# Fitting an antibody to the strands of a halobacterial protein

The surface this antibody covers is built mostly from beta strands, with hydrophobic side chains lying beside several glutamates, an arginine and a tryptophan. It belongs to a halobacterial output domain-containing protein from Halobacteria. Every structure and outcome here comes from a model's prediction, not from an experiment.

Target sequence: MTTDETPVHHGTLPEPTNLRDTLERAGIEHLDVDEERIVVIYQQAILMVTATDGQVTATQELEIELWEAAPHSTASDPESVLTSFTDELAAATGTPR

Starting antibody Fv: VH: EVQLLESGGGLVQPGGSLRLSCAASGFTSDSPFMAWVRQAPGKGLEWVSLLLSPINFKYYADSVKGRFTISRDNSKNTLFLQMNRLRVEDTAVYFCVRSTGGFSMIFDLWGRGTLVTVSS VL: DIQMTQSPSTLSASVGDRVTMTCRASQTVRRWLAWYQQKPGKAPKLLIYQASNLYSGIPSRFSGSGSGTEFTLTISSLQPDDVATYYCQQYRRYFTFGLGTKVEIK

A model of the two together, with the target as the first chain:
């Protein structure tokens, strides 16, 4: 059952988090999709971020999936884009008020 | 009441071009997802192109990539599909579709369709 | 792409019958599945979203169930107005449609 699969990254946040507010604080371009999902534009790639344990306004468990690689990208390692995004998101979540 | 109206279909020879338009009548939507879906005679539905409107990101089915271009006129809220190097296999009714409310990627607003026939 | 397989291709039933059709995804789409009805010469119409939620204005004889890779659309009592082709569509990753199930009155 193996296909050409898009990489998926699983993340756990330290506490329930409002993803939209966190993305705003991080200055990351995004578009609300539905109660559980936000489309993110990151390094010219399109990522789908899914709250797997709740809604985007209060979630600790995330699934981050590459929908579209950056155009003209020489990076053939989608995992590095997902890791960089995850690190940046975690930093924004831990930012002191 | 909002309606989508496609225009620009017709008969064209292989290798030709057509430009489809989709205008919203009475439209006040800020839909984030706009798309073209086609249906060849007697066949099922096939997605063609997607525009993520706020970020102007454009995505295409492999069968049309490099030949078709989706675009939008923000001043009129009109969606376009420029179709170049048309092939017989592109013969279909073309639907303009939009997702309204919070239900992206599902299409609750459909135009009536416009027929494109590619034939020698 | 996530492939959607619908069965049966054609279904004949009598008015009043309970009608069931299935849609299978090549990989999990969780609950991000929609059903559409299309009558000849018309645009498709949204019936069901999120696998089981009835869209506004759709008769309650339509219902959907399932999650993951297997989904079912049911018409509890077939009416003449329900003669149509029914398409499933996943929207977990972009979107793709099944090939449709054509429902006829015998």
């Amino acid at each position: 059952m193996t296909t050409d699969e898009t990489p998926v990254h699983h993340g756990t946040l330290p506490e329930p988090t409002n993803l939209r507010d966190t993305l705003e604080r991080a200055g990351i371009e995004h578009l609300d999709v539905d109660e559980e999902r936000i489309v993110v534009i990151y390094q010219q790639a399109i990522l789908m971020v899914t709250a797997t344990d709740g809604q985007v306004t209060a979630t600790q468990e995330l699934e981050i999936e590459l929908w579209e690689a950056a155009p003209h990208s020489t990076a053939s390692d989608p995992e590095s884009v997902l890791t960089s995004f995850t690190d940046e998101l975690a930093a924004a979540t831990g930012t002191p008020r | 009441e909002v309606q989508l109206l496609e225009s620009g279909g017709g008969l064209v020879q292989p290798g030709g071009s057509l430009r489809l338009s989709c205008a919203a009548s009475g439209f006040t939507s800020d839909s984030p997802f706009m798309a073209w879906v086609r249906q060849a005679p007697g066949k099922g539905l096939e997605w063609v192109s997607l525009l993520l409107s706020p970020i102007n990101f454009k995505y295409y089915a492999d069968s049309v990539k490099g030949r078709f271009t989706i675009s939008r006129d923000n001043s009129k809220n009109t969606l376009f599909l420029q179709m170049n190097r048309l092939r017989v296999e592109d013969t279909a009714v073309y639907f303009c579709v939009r997702s309204t409310g919070g239900f992206s990627m599902i299409f609750d607003l459909w135009g009536r369709g416009t027929l494109v026939t590619v034939s020698s | 792409d996530i492939q959607m397989t619908q069965s049966p291709s054609t279904l004949s039933a009598s008015v009043g019958d309970r009608v069931t059709m299935t849609c299978r995804a090549s990989q999990t789409v969780r609950r991000w599945l929609a059903w559409y009805q299309q009558k000849p010469g018309k645009a498709p119409k949204l019936l069901i979203y999120q696998a089981s939620n009835l869209y506004s204005g759709i008769p309650s004889r339509f219902s959907g169930s399932g999650s993951g890779t297997e989904f079912t659309l049911t018409i509890s009592s077939l009416q003449p107005d329900d003669v149509a082709t029914y398409y499933c569509q996943q929207y977990r990753r972009y979107f793709t449609f099944g090939l449709g199930t054509k429902v006829e009155i015998k």

Binder residues carry H: for the heavy chain or L: for the light chain, and target residues have no prefix. Numbering is sequential along each chain.

At the start, the heavy chain rests on L31, V33, I41 and I46, the light chain forms salt bridges with E63 and E65, and both reach W67 and E68. Each variant is built on the current lead, and its substitutions carry forward only if it takes over.

## 1. H:M34E and L:R92K

Are H:M34E and L:R92K tolerated without loss of predicted affinity?

Result: Yes, predicted affinity even improves, making this the current lead. In CDR-L3, lysine keeps arginine's salt bridges to E63 and E65 and its backbone hydrogen bond to R37. Position H:34 has no steady target contact either way. New contacts elsewhere may contribute: H:I55 meets L31, H:S104 bonds to the V33 backbone, and L:R93 bonds to T6.

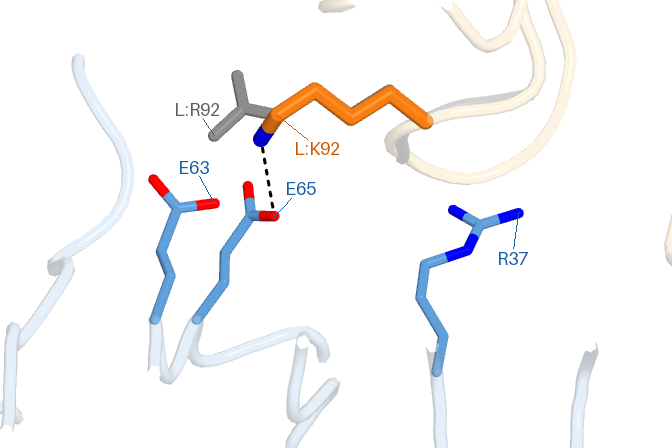
L:R92K with R37, E63 and E65, showing the old side chain in gray, the new in orange and target residues in blue. The close-ups each come from a single predicted structure, whose polar contacts are dashed; the text counts only contacts that most of the models share.

## 2. H:I55L, H:F57A and L:R93L

What would you expect H:I55L, H:F57A and L:R93L to do to binding?

Result: They are predicted to weaken it. In CDR-H2, H:L55 preserves isoleucine's packing, but H:A57 only grazes I46, where the ring covers I46, W67 and E68. Leucine at L:93 gives up the E65 salt bridge and arginine's hydrogen bonds. Either loss could matter.

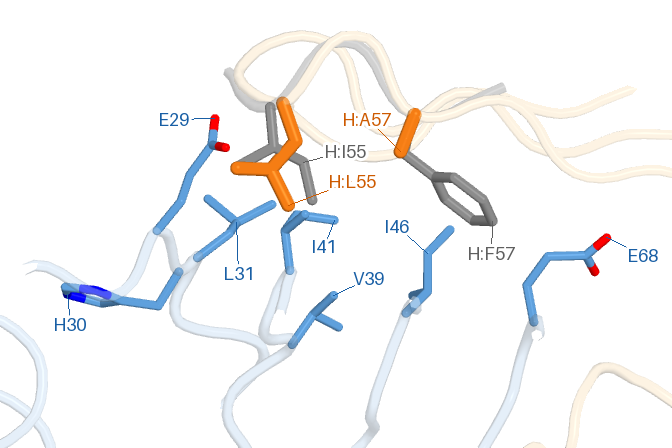
H:I55L and H:F57A with L31, V39, I41, I46 and E68.

## 3. H:L52A, H:I55S and L:R93K

Are H:L52A, H:I55S and L:R93K likely to reinforce the interaction?

Result: No, they are predicted to undermine it. H:A52 scarcely reaches L31, and H:S55 keeps I41 but loses L31 and V39, probably leaving this hydrophobic patch poorly covered. L:K93 retains the E65 salt bridge without arginine's bonds to the L66 and W67 backbone.

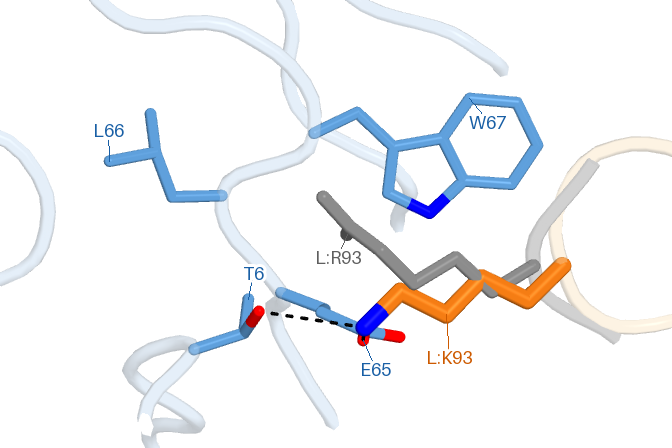
L:R93K with T6, E65, L66 and W67.

## 4. H:L52V, L:R93S and L:Y94N

If we introduce H:L52V, L:R93S and L:Y94N, should the binder improve?

Result: No, expect a large decline. L:S93 cannot form the E65 salt bridge, L:N94 loses tyrosine's hold on W67 and E68, and H:V52 only brushes L31. These shorter side chains seem unable to span the gap.

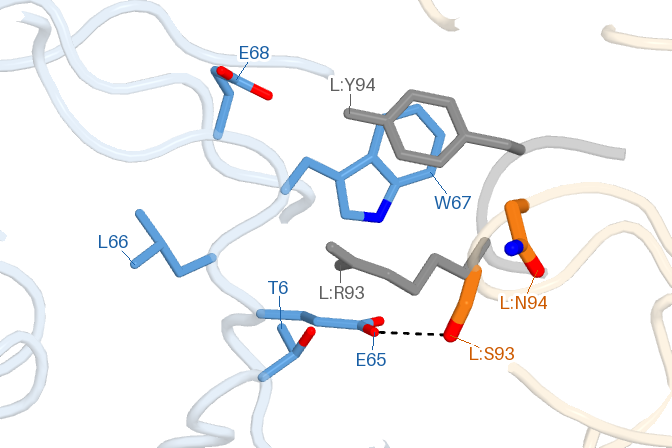
L:R93S and L:Y94N with T6, E65, W67 and E68.

## 5. H:S104G, L:W32F and L:F95Y

Can the binder take H:S104G, L:W32F and L:F95Y without losing predicted affinity?

Result: Yes, computed affinity rises, and this becomes the current lead. In CDR-L1, the smaller ring of L:F32 still lies against R37 and T50. In CDR-H3, H:G104 loses the backbone bond to V33, while L:95 has no steady contact before or after. L:Q50 gains a hydrogen bond to E36, but the contacts do not clearly explain the improvement.

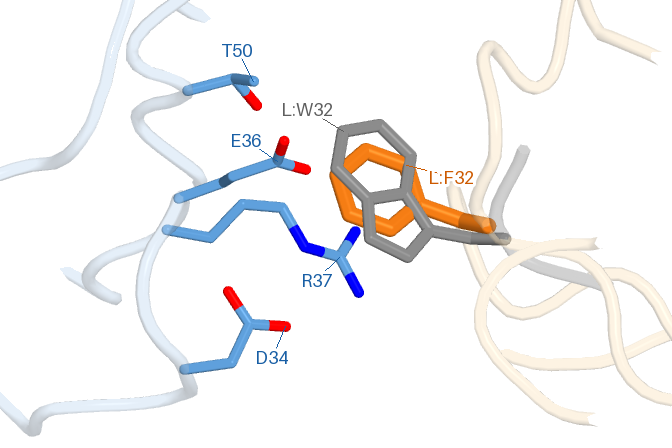
L:W32F with D34, E36, R37 and T50.

## 6. H:G104L, L:F32L and L:Y91I

What effect, if any, should H:G104L, L:F32L and L:Y91I have on binding?

Result: They are predicted to weaken it greatly. The complex cannot be modelled reliably, so the new contacts are unknown. The substitutions add bulk beside V33, remove the ring against R37 and T50, and alter a residue whose backbone bonds to R37.

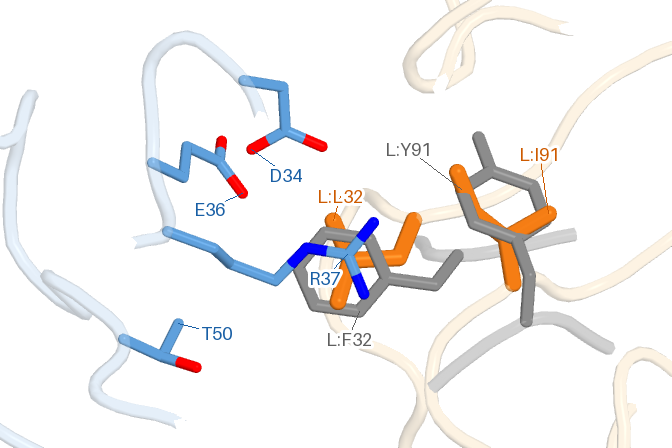
L:F32L and L:Y91I with E36, R37 and T50.

## 7. H:I106T, L:K92R and L:Y94F

Is the interaction likely to be reinforced by H:I106T, L:K92R and L:Y94F?

Result: No, it is predicted to be badly undermined. L:F94 stays against W67 but, lacking a hydroxyl, loses the bond to its backbone. L:R92 matches lysine's contacts, and H:106 has no steady contact in either form. These modest changes leave the size of the drop unexplained.

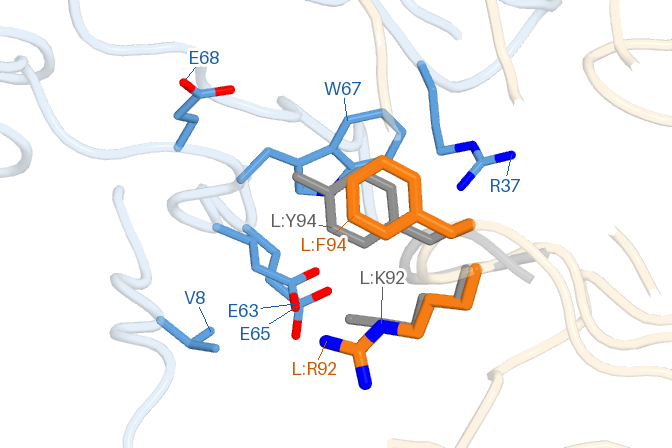
L:K92R and L:Y94F with R37, E63, E65 and W67.

## 8. L:R93Y and L:Y94G

Should we expect a better binder from L:R93Y and L:Y94G?

Result: No, expect a steep decline. No dependable binding geometry emerges. A plausible cause is that CDR-L3 loses both the charge that pairs L:93 with E65 and the ring that holds L:94 against W67.

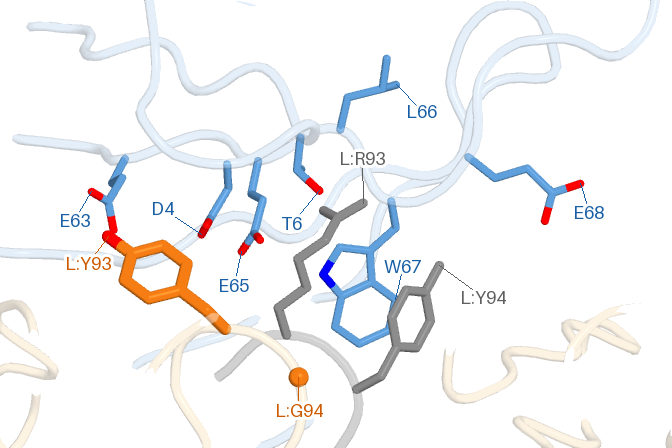
L:R93Y and L:Y94G with T6, E65, L66 and W67.

## 9. H:P54E, H:T100P and L:Y94R

Does predicted affinity survive H:P54E, H:T100P and L:Y94R?

Result: No, much of the predicted affinity is lost. Arginine at L:94 finds no lasting partner, forfeiting tyrosine's contacts with W67. H:E54 still touches L31, though it brings a charge to a hydrophobic spot. H:100 stays off the target, but proline could reshape CDR-H3.

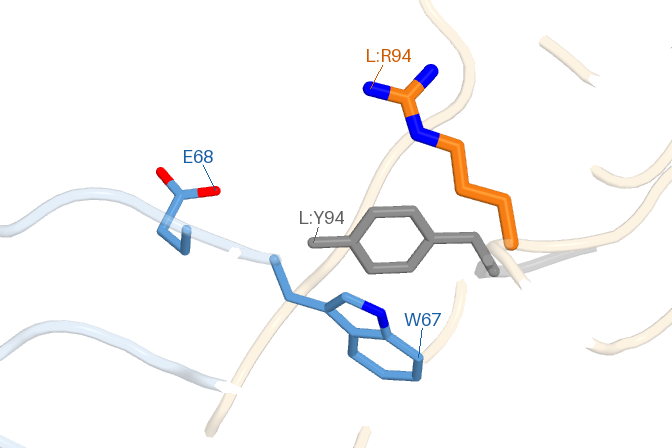
L:Y94R with W67 and E68.

## 10. H:F57D and H:G104D

How would you expect binding to respond to H:F57D and H:G104D?

Result: It is predicted to weaken sharply. H:D57 trades packing on I46 and E68 for a negative charge near E68, while H:D104 skims V33 and D34. Repulsion from this acidic surface probably compounds the loss of the ring.

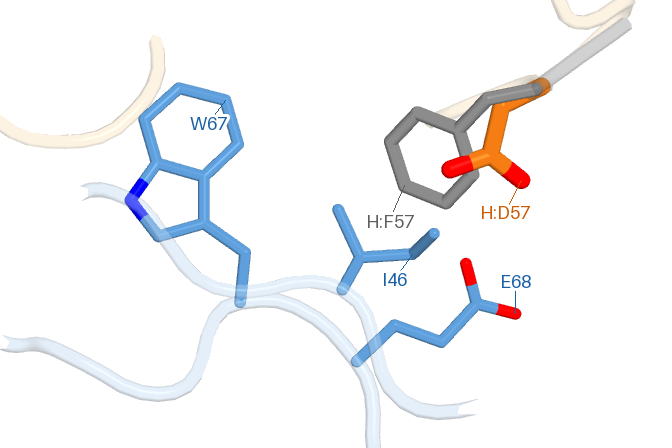
H:F57D with I46, W67 and E68.

## 11. H:F57H and L:F32D

Are H:F57H and L:F32D likely to tighten the interaction?

Result: No, it is predicted to loosen considerably. H:H57 keeps I46 and hydrogen-bonds to E68. L:D32 gains a salt bridge with R37 but sits near the like-charged E36 and abandons the packing on R37 and T50. The backbone bonds from L:Y91 and L:K92 to R37 also vanish, and the new polar contacts apparently cannot compensate.

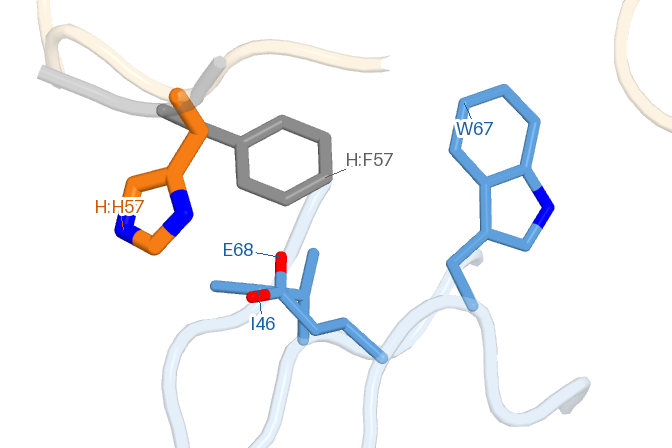
H:F57H with I46, W67 and E68.

## 12. L:K92I, L:R93W and L:Y94T

If we make L:K92I, L:R93W and L:Y94T, should the binder improve?

Result: No, expect a major decline. L:I92 keeps the backbone bond to R37, and L:W93 contacts E65 and W67, but their salt bridges to the glutamates are gone. L:T94 also loses W67. Added bulk seems a poor exchange for charge pairing and the L:94 ring.

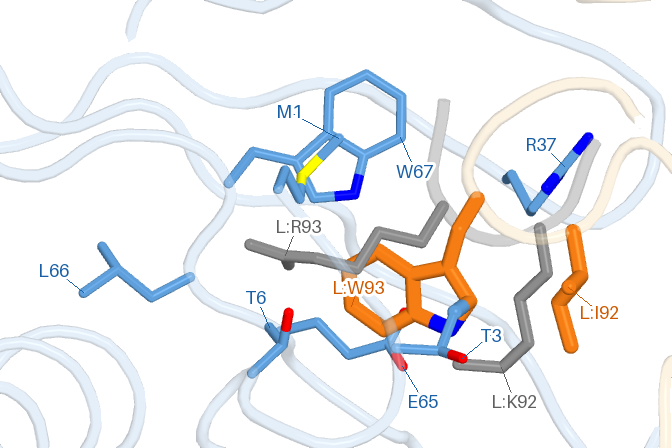
L:K92I and L:R93W with T6, R37, E65 and W67.

## 13. H:P32L, L:R30Y and L:Y94F

Are H:P32L, L:R30Y and L:Y94F tolerated without a cost in predicted affinity?

Result: Yes, modelled affinity even increases, and this becomes the current lead. L:Y30 keeps arginine's contact with T52 and adds packing and a hydrogen bond to E63. H:L32 now brushes D32 and V33, while H:F33 gains W67 and H:I55 gains I46. L:F94 again keeps its W67 packing without the hydrogen bond, suggesting that the missing hydroxyl alone does not explain variant 7.

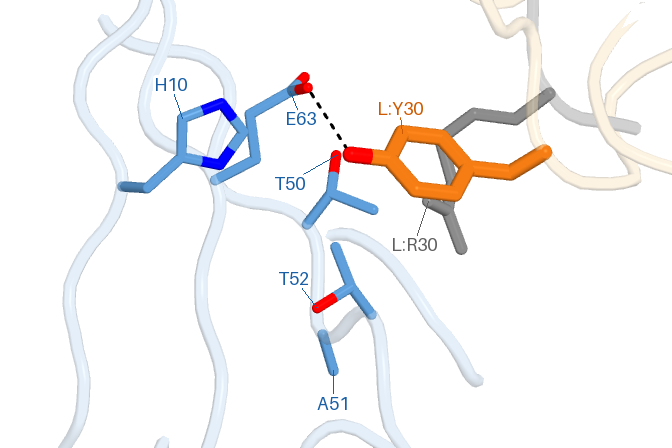
L:R30Y with H10, T50, T52 and E63.

## 14. H:L52Y, H:F57V and L:R31Y

What would you expect H:L52Y, H:F57V and L:R31Y to do to binding strength?

Result: They are predicted to reduce it greatly. H:Y52 covers L31 and V39 as leucine does, but H:V57 holds only I46, losing W67 and E68. L:Y31 replaces a salt bridge to E36 with packing. The lost ring and charge are both plausible causes.

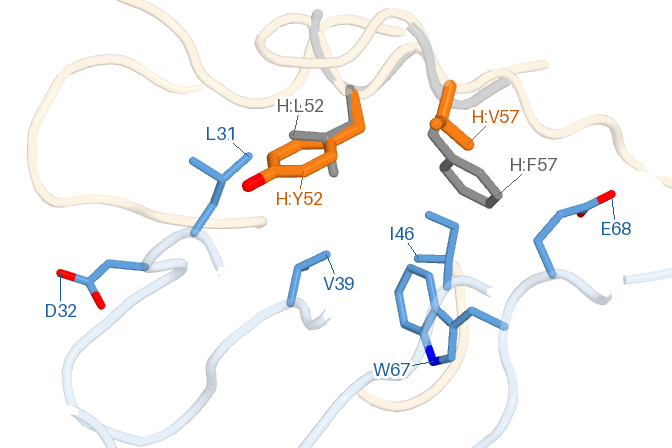
H:L52Y and H:F57V with L31, V39, I46, W67 and E68.

## 15. H:F57Y, H:G104F and L:F32D

Is the interaction likely to gain from H:F57Y, H:G104F and L:F32D?

Result: No, it is predicted to suffer badly. The binder's placement is too uncertain to read contacts from. H:F104 might crowd V33, and L:D32 might repel E36. The effect of adding a hydroxyl at H:57, beside I46, W67 and E68, cannot be separated out.

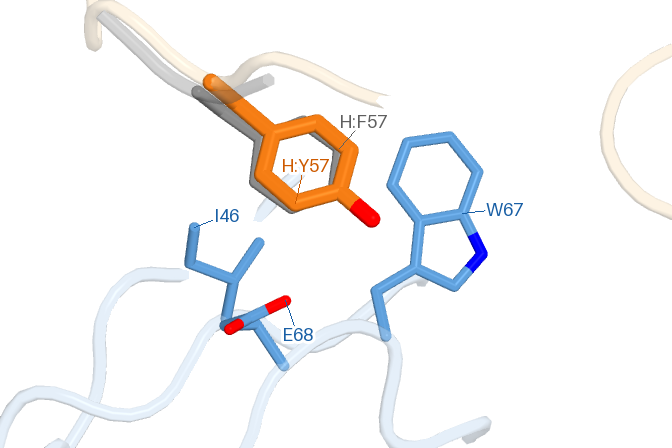
H:F57Y with I46, W67 and E68.

## 16. H:L52F and H:F57L

Should introducing H:L52F and H:F57L improve the binder?

Result: No, a large decline is expected. H:F52 retains L31 and V39, while H:L57 keeps I46 and E68 but loses W67. Between them, H:P54 leaves L31 and H:I55 leaves I41. The loop's composition is unchanged, so the position of its ring appears to matter.

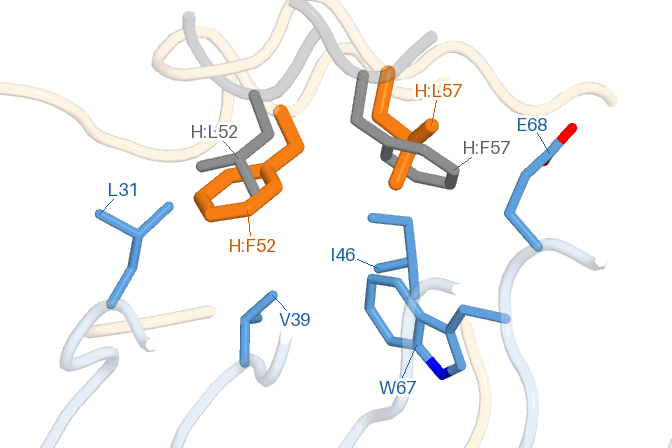
H:L52F and H:F57L with L31, V39, I46 and W67.

## 17. H:T100D and H:G101K

Are H:T100D and H:G101K tolerated without loss of predicted affinity?

Result: Yes, predicted affinity is about the same, and the current lead stays. Neither CDR-H3 position steadily contacts the target before or after, which probably explains why the new charges matter little.

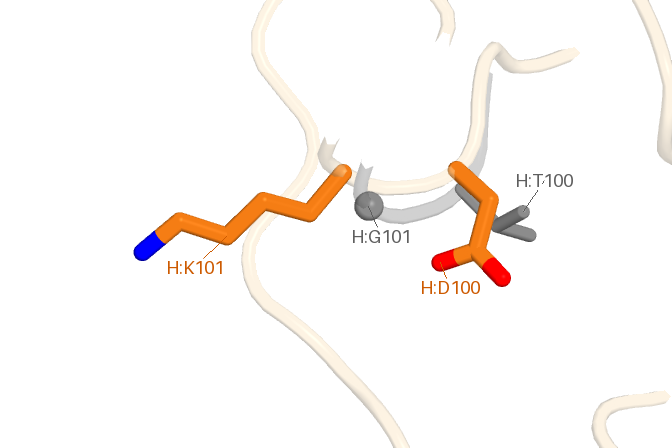
H:T100D and H:G101K, with no target residue near enough to draw.

## The final design

Variant 13 is the best overall and is predicted to be far better than the start, with a confidently modelled interface. It carries H:P32L, H:M34E, H:S104G, L:R30Y, L:W32F, L:R92K, L:Y94F and L:F95Y.

Final sequence: VH: EVQLLESGGGLVQPGGSLRLSCAASGFTSDSLFEAWVRQAPGKGLEWVSLLLSPINFKYYADSVKGRFTISRDNSKNTLFLQMNRLRVEDTAVYFCVRSTGGFGMIFDLWGRGTLVTVSS VL: DIQMTQSPSTLSASVGDRVTMTCRASQTVYRFLAWYQQKPGKAPKLLIYQASNLYSGIPSRFSGSGSGTEFTLTISSLQPDDVATYYCQQYKRFYTFGLGTKVEIK

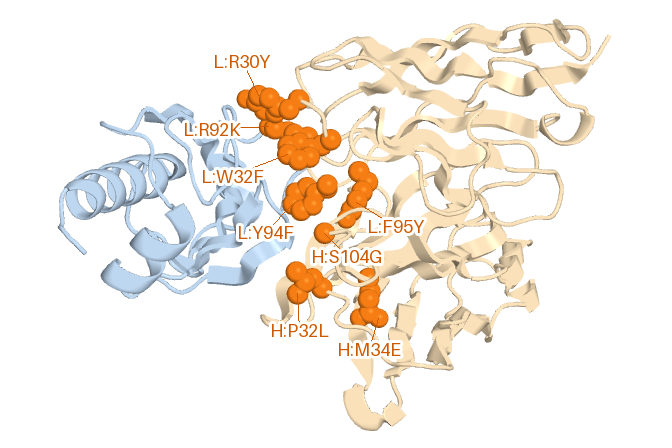
The final complex, with the target in pale blue, the binder in pale orange and side chains that differ from the start as orange spheres.

## What this target wants

Every variant combines substitutions, so preferences at single positions are inferences.

On the heavy chain, the predictions favor close hydrophobic coverage. H:L52, H:P54 and H:I55 cover L31, V39, I41 and I46, while H:F33 meets V33 and W67. Phenylalanine at H:57 spans I46, W67 and E68, and every variant replacing it fares worse. Beside V33, a small residue is favored at H:104.

On the light chain, the predictions favor positive charges facing the glutamates: L:R31 with E36, L:K92 with E63 and L:R93 with E65. They also favor aromatic rings at L:30 against T52 and E63, at L:32 against R37 and T50, and at L:94 against W67, where tyrosine or phenylalanine can serve. The backbone bonds from L:91 and L:92 to R37 persist in every lead.

The predictions argue against placing acidic side chains near E36 or E68, shrinking the CDR-H2 hydrophobic residues, adding bulk at H:104, or stripping CDR-L3 of its positive charges or its ring at L:94.